Student: What chemical problem does this site on Stage III sporulation protein D, from Eubacteriales, pose for a binder?

Tutor: Its largely helical surface mixes aromatic rings with charged side chains, many of them positive. A binder has to cover the rings without burying charges that lack a partner. All the structures and binding effects we discuss are computed, not measured in a laboratory.

Student: Here is the target: MERNIERILREARYVLENKCTVREGAKKFGVSKSTFHADITYKLKDVDKETYEKVQRLMDYHFSIRHLRGGEATKRKYKQSKTPV

And here is the starting design, a 90-residue minibinder: SERLRRLWARLARVRKRHLRAGHRFAQTDNQAAPDDRAAQREVRRAERVHARISDEMDRVSDQLGEAIGLLELEEEEEEEEGGAAAAANQ

Co-folded model of the target and the binder:
């Protein structure tokens, strides 16, 4: 129980400091995306509610712009395939 | 467009499923004693469900981004052609 709390707080601190996604955080901490997501989305709420709310606002932001990031990547790929090198 | 509307609706539904599956995984993991084999099997099952829904959400999000990017390219090309035509008339 105490080890889990310390891990969860380190994960949350890293997310806020680096504004990272779940994929990036999971890689940093050597855990599955599912474990990292559960840590910062569900377990963190019982550990530190204020930090949880900050992290969730960042996760909502990442989610809300993902389609824009994907749209830009698609346009870049298309323009790359049209331009002879 | 109809495709974008359908993809947005599907993304909303899969996001709800993803959140529910993540909650179930976290609860199951929190409640499972480390040496309880049956509980640990349930944890692994819940994790797999969460991961599969996460992969589906990624695919729908990628499809939505692709559709948006292609639509924007079409609009940009039409604007460039219109601008080029206007400049050529000068």
């Amino acid at each position: 129980m105490e080890r889990n709390i310390e891990r969860i707080l380190r994960e949350a601190r890293y997310v806020l400091e680096n504004k990272c996604t779940v994929r990036e955080g999971a890689k940093k901490f050597g855990v599955s995306k599912s474990t990292f997501h559960a840590d910062i989305t569900y377990k963190l709420k019982d550990v530190d509610k204020e930090t949880y709310e900050k992290v969730q606002r960042l996760m909502d932001y990442h989610f809300s712009i993902r389609h824009l990031r994907g749209g830009e990547a698609t346009k870049r790929k298309y323009k790359q395939s049209k331009t002879p090198v | 467009s109809e495709r974008l509307r359908r993809l947005w609706a599907r993304l909303a539904r899969v996001r709800k499923r993803h959140l529910r599956a993540g909650h179930r995984f976290a609860q199951t993991d929190n409640q499972a004693a480390p040496d309880d084999r049956a509980a640990q099997r349930e944890v692994r099952r819940a994790e797999r469900v969460h991961a599969r829904i996460s992969d589906e959400m990624d695919r729908v999000s990628d499809q939505l981004g692709e559709a948006i990017g292609l639509l924007e390219l079409e609009e940009e090309e039409e604007e460039e052609e219109g601008g080029a035509a206007a400049a050529a008339n000068q």

Each variant is made from the incumbent, the best design so far, and compared with it. What happens on changing binder leucine 19 to proline? This first-helix residue makes a backbone hydrogen bond to target Tyr42.

Tutor: That is predicted to be deleterious. Pro19 only grazes Tyr42, and binder Arg15 loses its salt bridge to target Asp60, though binder Phe25 gains contact with target Thr35. Proline probably distorts the helix. Leucine stays.

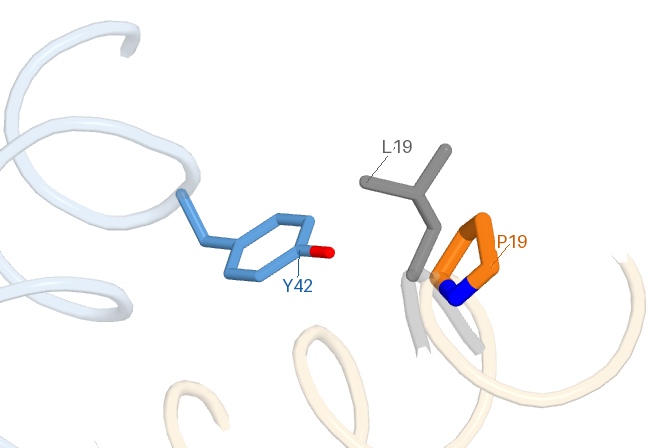
Binder leucine 19 to proline near target Tyr42, with the old side chain gray, the new one orange and target residues blue. Here and below, any dashes link polar atoms that lie close in one sampled model; a bond that most other predictions lack is treated as absent in the text.

Student: Along the same helix, binder Gly22 hardly reaches target Tyr42. What about glycine 22 to aspartate?

Tutor: The change is predicted to be neutral, so it is not kept. Asp22 packs against and hydrogen-bonds to target His37, and binder Asp29 gains a hydrogen bond to Tyr42. But binder His18 leaves His37, and binder Leu19 and His23 lose their Tyr42 contacts. Gains and losses may cancel.

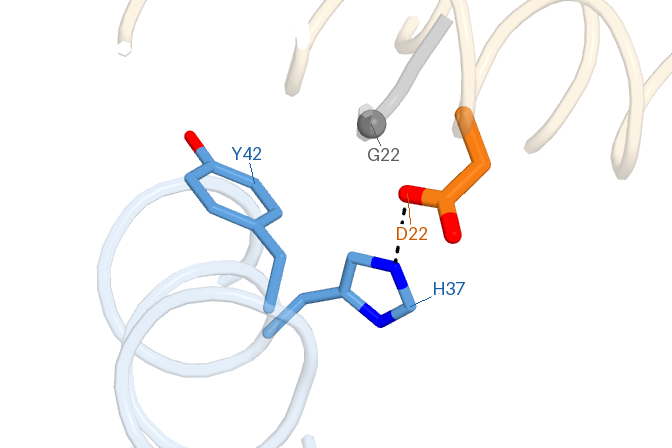
Binder glycine 22 to aspartate, with target His37 and Tyr42.

Student: In the second helix, binder Gly65 lightly touches target His67, Gly70, Gly71 and Thr74. How does glycine 65 to glutamate fare?

Tutor: By the model, this variant is far less likely to bind. Glu65 presses against target Gly70. Glycines facing each other let helices approach closely, so a long, charged side chain probably has no room there. Glycine remains.

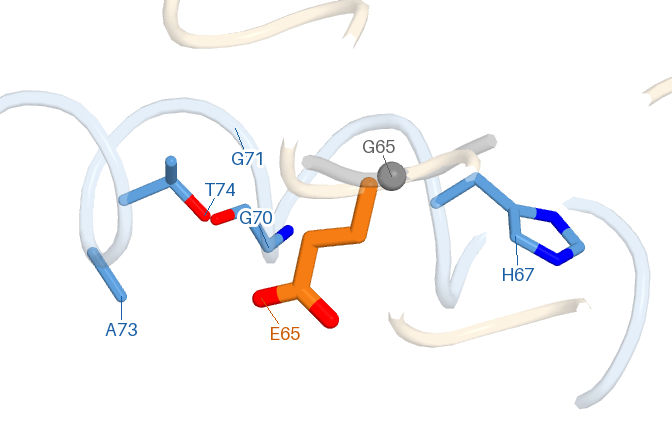
Binder glycine 65 to glutamate, with target His67, Gly70, Gly71, Ala73 and Thr74.

Student: Binder His23, in the first helix, rests on target Tyr42. And histidine 23 to glutamine?

Tutor: Predicted binding is about the same, and the incumbent stands. Gln23 also lies against Tyr42, which suggests that this contact does not require a ring.

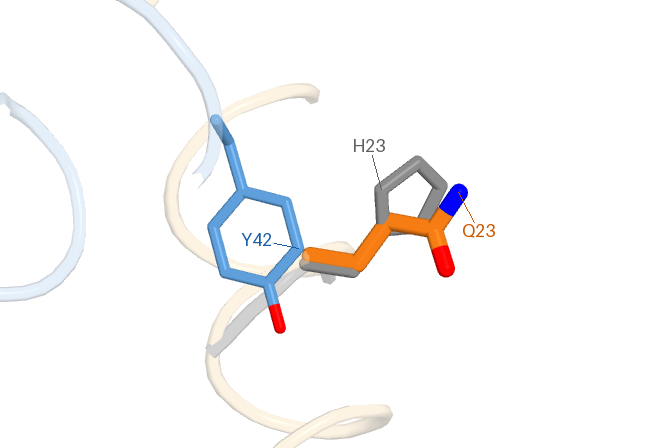
Binder histidine 23 to glutamine, with target Tyr42.

Student: What of serine 54 to glutamine? The binder's serine, in the second helix, just brushes target Lys33.

Tutor: It is predicted to be neutral and is set aside. Despite its length, Gln54 also only brushes Lys33. Binder Leu19 loses its hydrogen bond to target Tyr42, at little apparent cost.

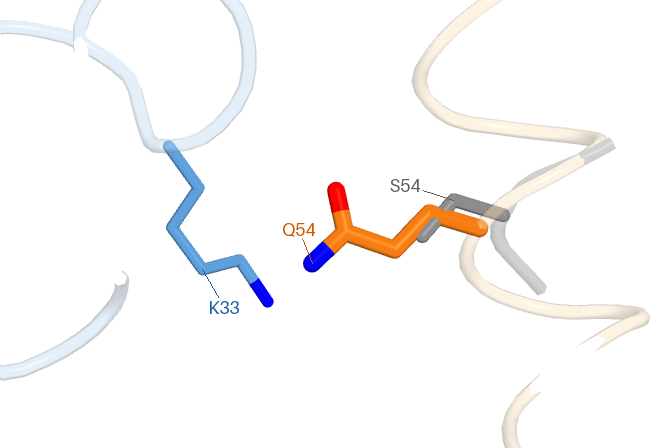
Binder serine 54 to glutamine, with target Lys33.

Student: Returning to binder Gly22 and its faint contact with target Tyr42, what does glycine 22 to arginine do?

Tutor: It is predicted to diminish binding, so glycine stays. Arg22 forms a salt bridge with target Asp60, while binder His18, Leu19 and His23 lose the same contacts as with aspartate. Those losses alone therefore cannot explain the difference. Perhaps the bulkier arginine compensates less well, since it makes no replacement contact with target His37.

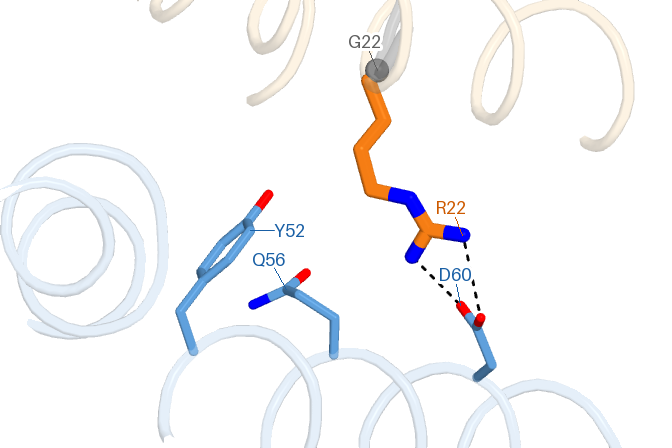
Binder glycine 22 to arginine, with the old binder laid onto the new pose and target Tyr52, Gln56 and Asp60.

Student: Binder Asp58, in the second helix, forms salt bridges with target Lys33 and Arg66 and packs against the latter. How about aspartate 58 to glutamate?

Tutor: The model predicts no real change, and aspartate is retained. Glu58 keeps the Lys33 bridge and the Arg66 packing but loses the Arg66 bridge, while binder Asp55 now pairs with Lys33. Either acid seems to suit this positive patch.

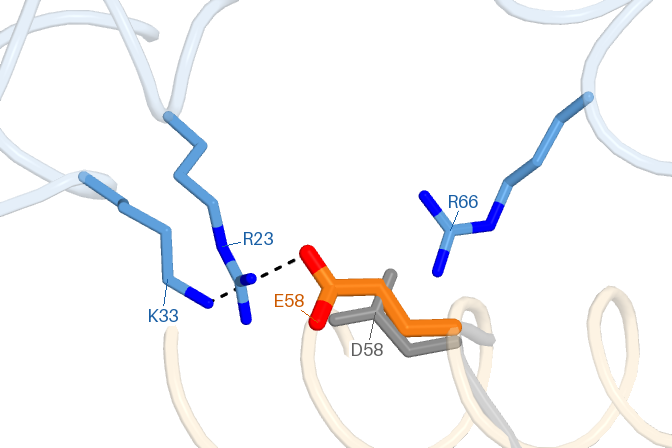
Binder aspartate 58 to glutamate, with target Arg23, Lys33 and Arg66.

Student: Farther along, binder Glu77 pairs with target Lys82. What follows from glutamate 77 to aspartate?

Tutor: A neutral result is predicted, so the change is dropped. The shorter Asp77 has no lasting target contact. A salt bridge at the edge, competing with water, probably contributes little.

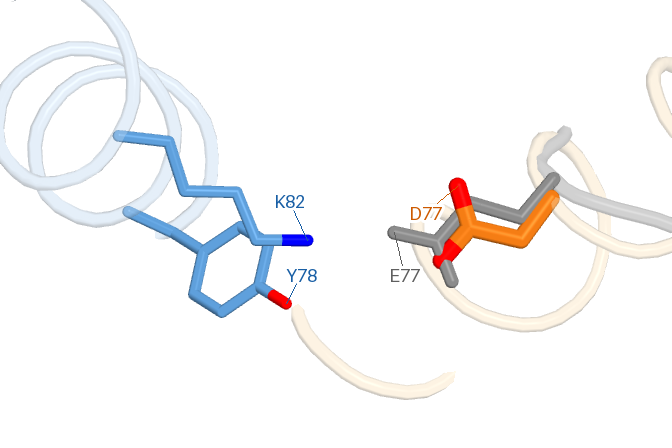
Binder glutamate 77 to aspartate, with target Tyr78 and Lys82.

Student: Early in the first helix, binder Trp8 lies against target His67. What about tryptophan 8 to glutamine?

Tutor: This variant is about as likely to bind, by the model, and the incumbent holds. Gln8 makes no steady contact. At target Tyr42, binder Gln27 gains packing and binder Leu19 loses its hydrogen bond. The tryptophan seems dispensable, perhaps because binder Leu64 and Ile68 also cover His67.

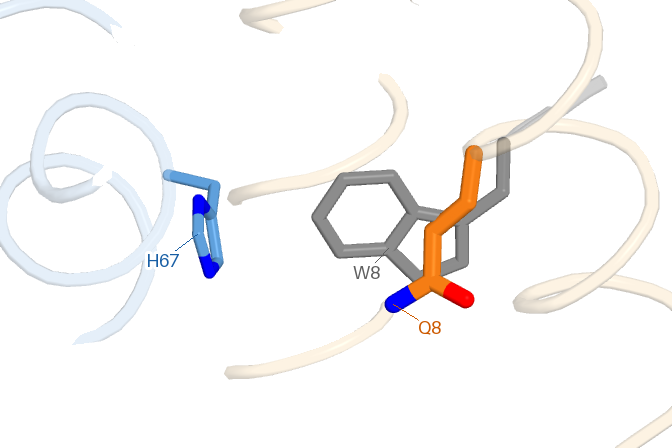
Binder tryptophan 8 to glutamine, with target His67.

Student: Binder His18, also in the first helix, packs against target His37. How does histidine 18 to tyrosine fare?

Tutor: It is predicted to be beneficial, and this variant becomes the incumbent. Tyr18 still meets His37, and binder Phe25 gains contact with target Thr35. Binder His50 gives up its hydrogen bond to His37, and binder Met57 leaves target Phe63. The larger ring may cover His37 better, although the contacts alone do not settle the reason.

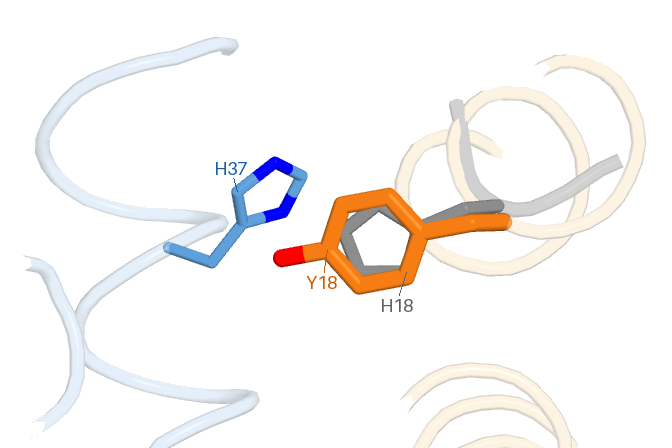
Binder histidine 18 to tyrosine, with target His37.

Student: One turn earlier, binder Arg15 bridges to target Asp60 and lies on target Phe63. And arginine 15 to lysine?

Tutor: That is predicted to be neutral, so arginine stays. Lys15 keeps the Phe63 packing without the salt bridge, and binder Asp58 stops packing on target Arg66. The bridge to Asp60 appears to be optional.

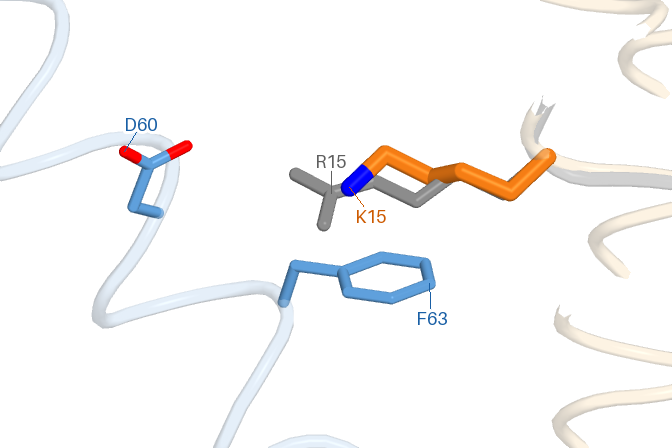
Binder arginine 15 to lysine, with target Asp60 and Phe63.

Student: In the incumbent's second helix, His50 hydrogen-bonds to target Ser34 and packs against both it and target His37. What does histidine 50 to isoleucine do?

Tutor: The model predicts that it sharply diminishes binding, and histidine is kept. Ile50 touches only Ser34, and binder Asp58 loses its packing on target Arg66. Isoleucine's side chain cannot hydrogen-bond, and its branched shape probably fits this polar spot less well than a flat ring.

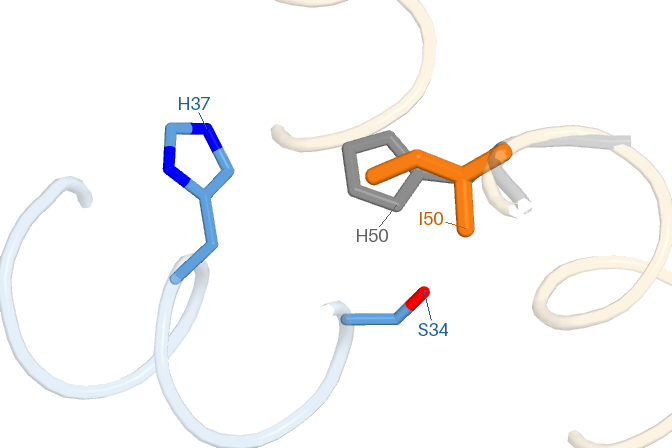
Binder histidine 50 to isoleucine, with target Ser34 and His37.

Student: Binder Ser61, in the same helix, touches and hydrogen-bonds to target Arg66. What about serine 61 to phenylalanine?

Tutor: This variant is more likely to bind, by the model, and takes over as incumbent, carrying Tyr18 with it. Phe61 packs against target Phe63 and Arg66, and binder Gly65 gains a backbone hydrogen bond to target Thr74. Arg66 loses its serine hydrogen bond, its packing with binder Asp58 and its bridge to binder Asp62. A ring that lies against both an aromatic neighbor and an arginine plausibly outweighs those losses.

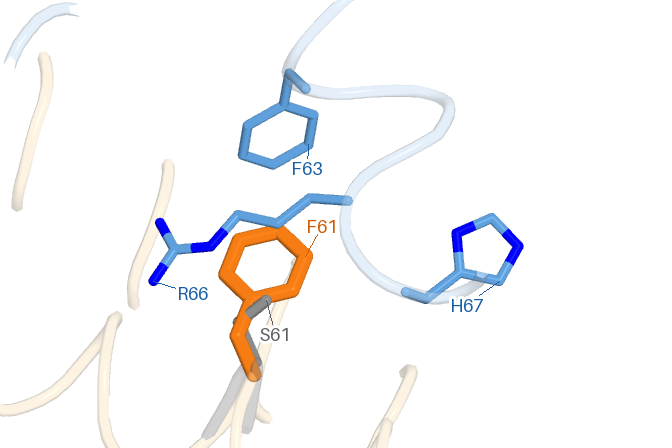
Binder serine 61 to phenylalanine, with target Phe63, Arg66 and His67.

Student: With Phe61 present, binder Arg15 still contacts target Asp60 and Phe63. How does arginine 15 to lysine fare here?

Tutor: Again the prediction is neutral, and arginine remains. Lys15 lies on Phe63 and lacks the Asp60 bridge, as before. The hydrocarbon stem common to arginine and lysine may be what serves here.

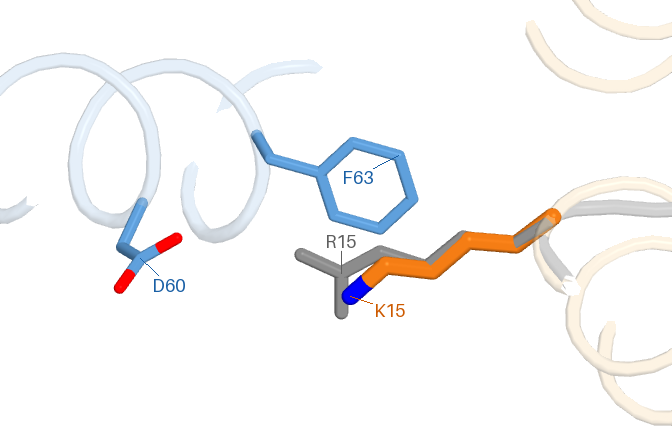
Binder arginine 15 to lysine, with target Asp60 and Phe63.

Student: Binder Leu11, in the first helix, also packs against target Phe63. What of leucine 11 to histidine?

Tutor: The change is predicted to be deleterious and is discarded. His11 has no stable contact with the target. A more polar side chain is probably a poor substitute for leucine's nonpolar cover over Phe63.

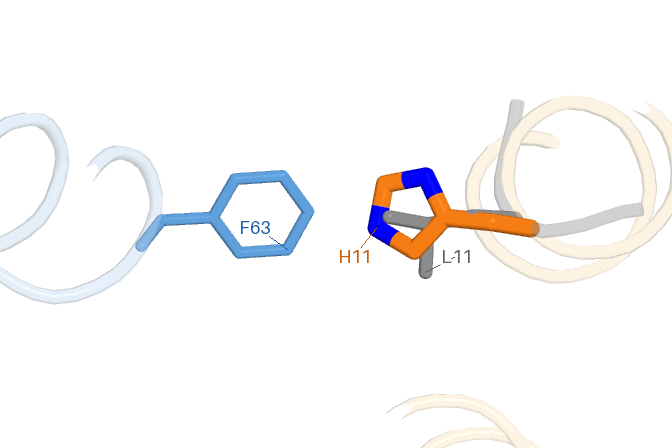
Binder leucine 11 to histidine, with target Phe63.

Student: Binder His23 still rests on target Tyr42. What does histidine 23 to glutamine do in this incumbent?

Tutor: It leaves predicted binding essentially unchanged, so histidine stays. Gln23 preserves the packing on Tyr42, again suggesting that either side chain can do the job.

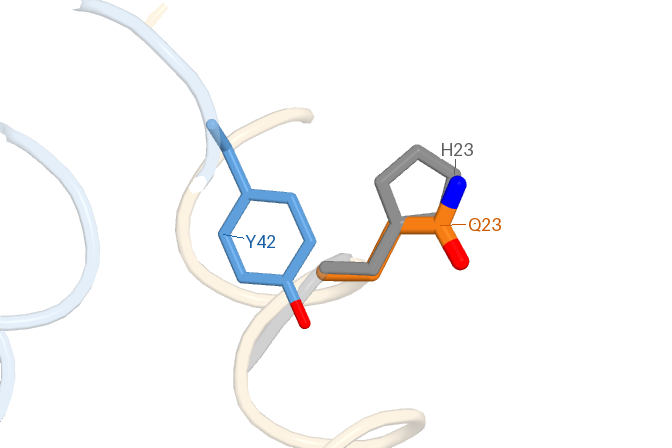
Binder histidine 23 to glutamine, with target Tyr42.

Student: And serine 54 to aspartate, where the binder's serine only skims target Lys33?

Tutor: By the model, binding is neither more nor less likely, and the incumbent stands. Asp54 does form a salt bridge with Lys33. That lysine already pairs with binder Asp58, so another acid may add little.

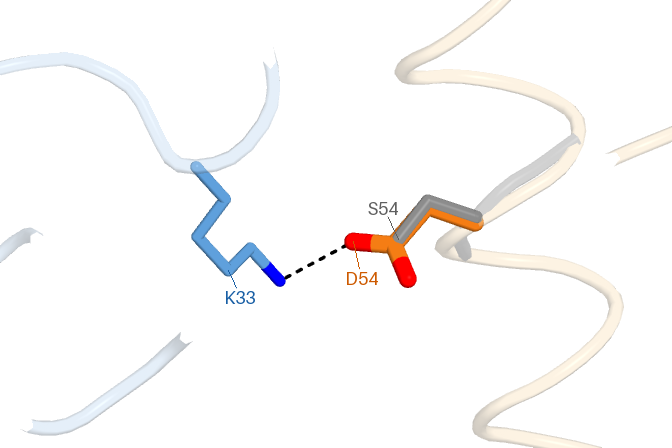
Binder serine 54 to aspartate, with target Lys33.

Student: In the second helix, binder Glu72 packs and forms a salt bridge with target Lys75, but sits near the like charge of the target's own Glu72. What about glutamate 72 to methionine?

Tutor: Neutral is the prediction, so glutamate remains. Met72 packs against target Gly71 instead. Removing the repulsion also removes the attraction, and the effects may balance.

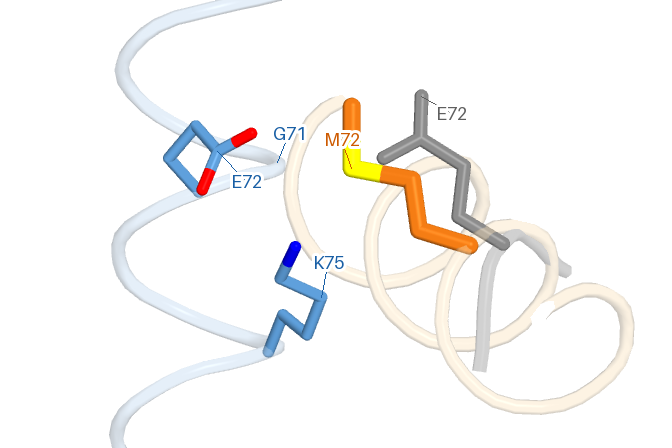
Binder glutamate 72 to methionine, with target Gly71, Glu72 and Lys75.

Student: Binder Ala84, toward the end of the chain, has no steady target contact. How does alanine 84 to proline fare?

Tutor: It is predicted to be neutral and is not adopted. Pro84 likewise stays clear of the target, so any disturbance of the helix is probably too remote to matter.

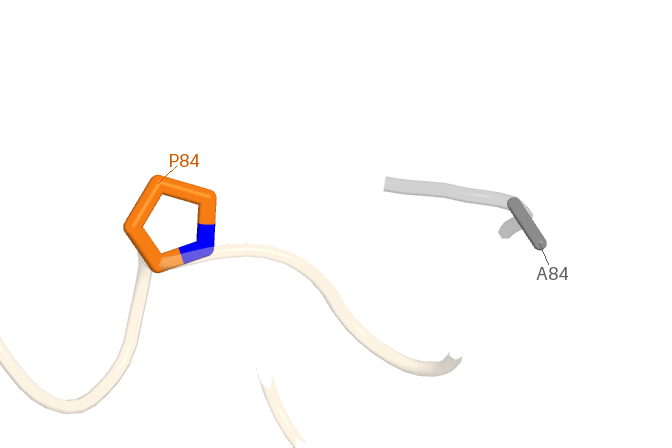
Binder alanine 84 to proline, with the old binder laid onto the new pose and no target residue close enough to draw.

Student: Which design is best overall?

Tutor: The one combining histidine 18 to tyrosine with serine 61 to phenylalanine. By the model, it is far more likely to bind than the starting design, and its interface is predicted with confidence.

Its sequence is: SERLRRLWARLARVRKRYLRAGHRFAQTDNQAAPDDRAAQREVRRAERVHARISDEMDRVFDQLGEAIGLLELEEEEEEEEGGAAAAANQ

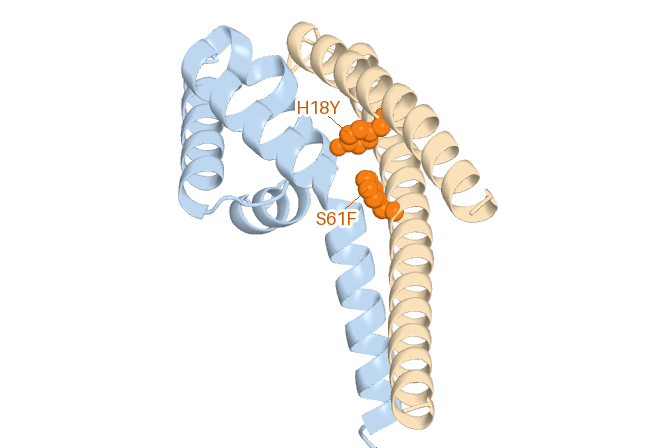
The whole final complex, with the target pale blue, the binder pale orange and side chains that differ from the start as orange spheres.

Student: So what does this target want from a binder?

Tutor: The predictions favor aromatic and nonpolar cover around target His37, Phe63 and Arg66. On the binder, that means tyrosine at 18 against His37, phenylalanine at 61 against Phe63 and Arg66, and leucine at 11 against Phe63. They also favor histidine at 50, whose polar ring meets target Ser34 and His37, and glycine at 65, where the helices come close.

Binder positions 8, 15, 23, 54, 58, 72 and 77 tolerate the alternatives tried, and gaining or losing a single salt bridge generally does little for predicted binding. The changes to avoid, by the model, are proline at 19, arginine at 22, histidine at 11 and, above all, isoleucine at 50 or glutamate at 65.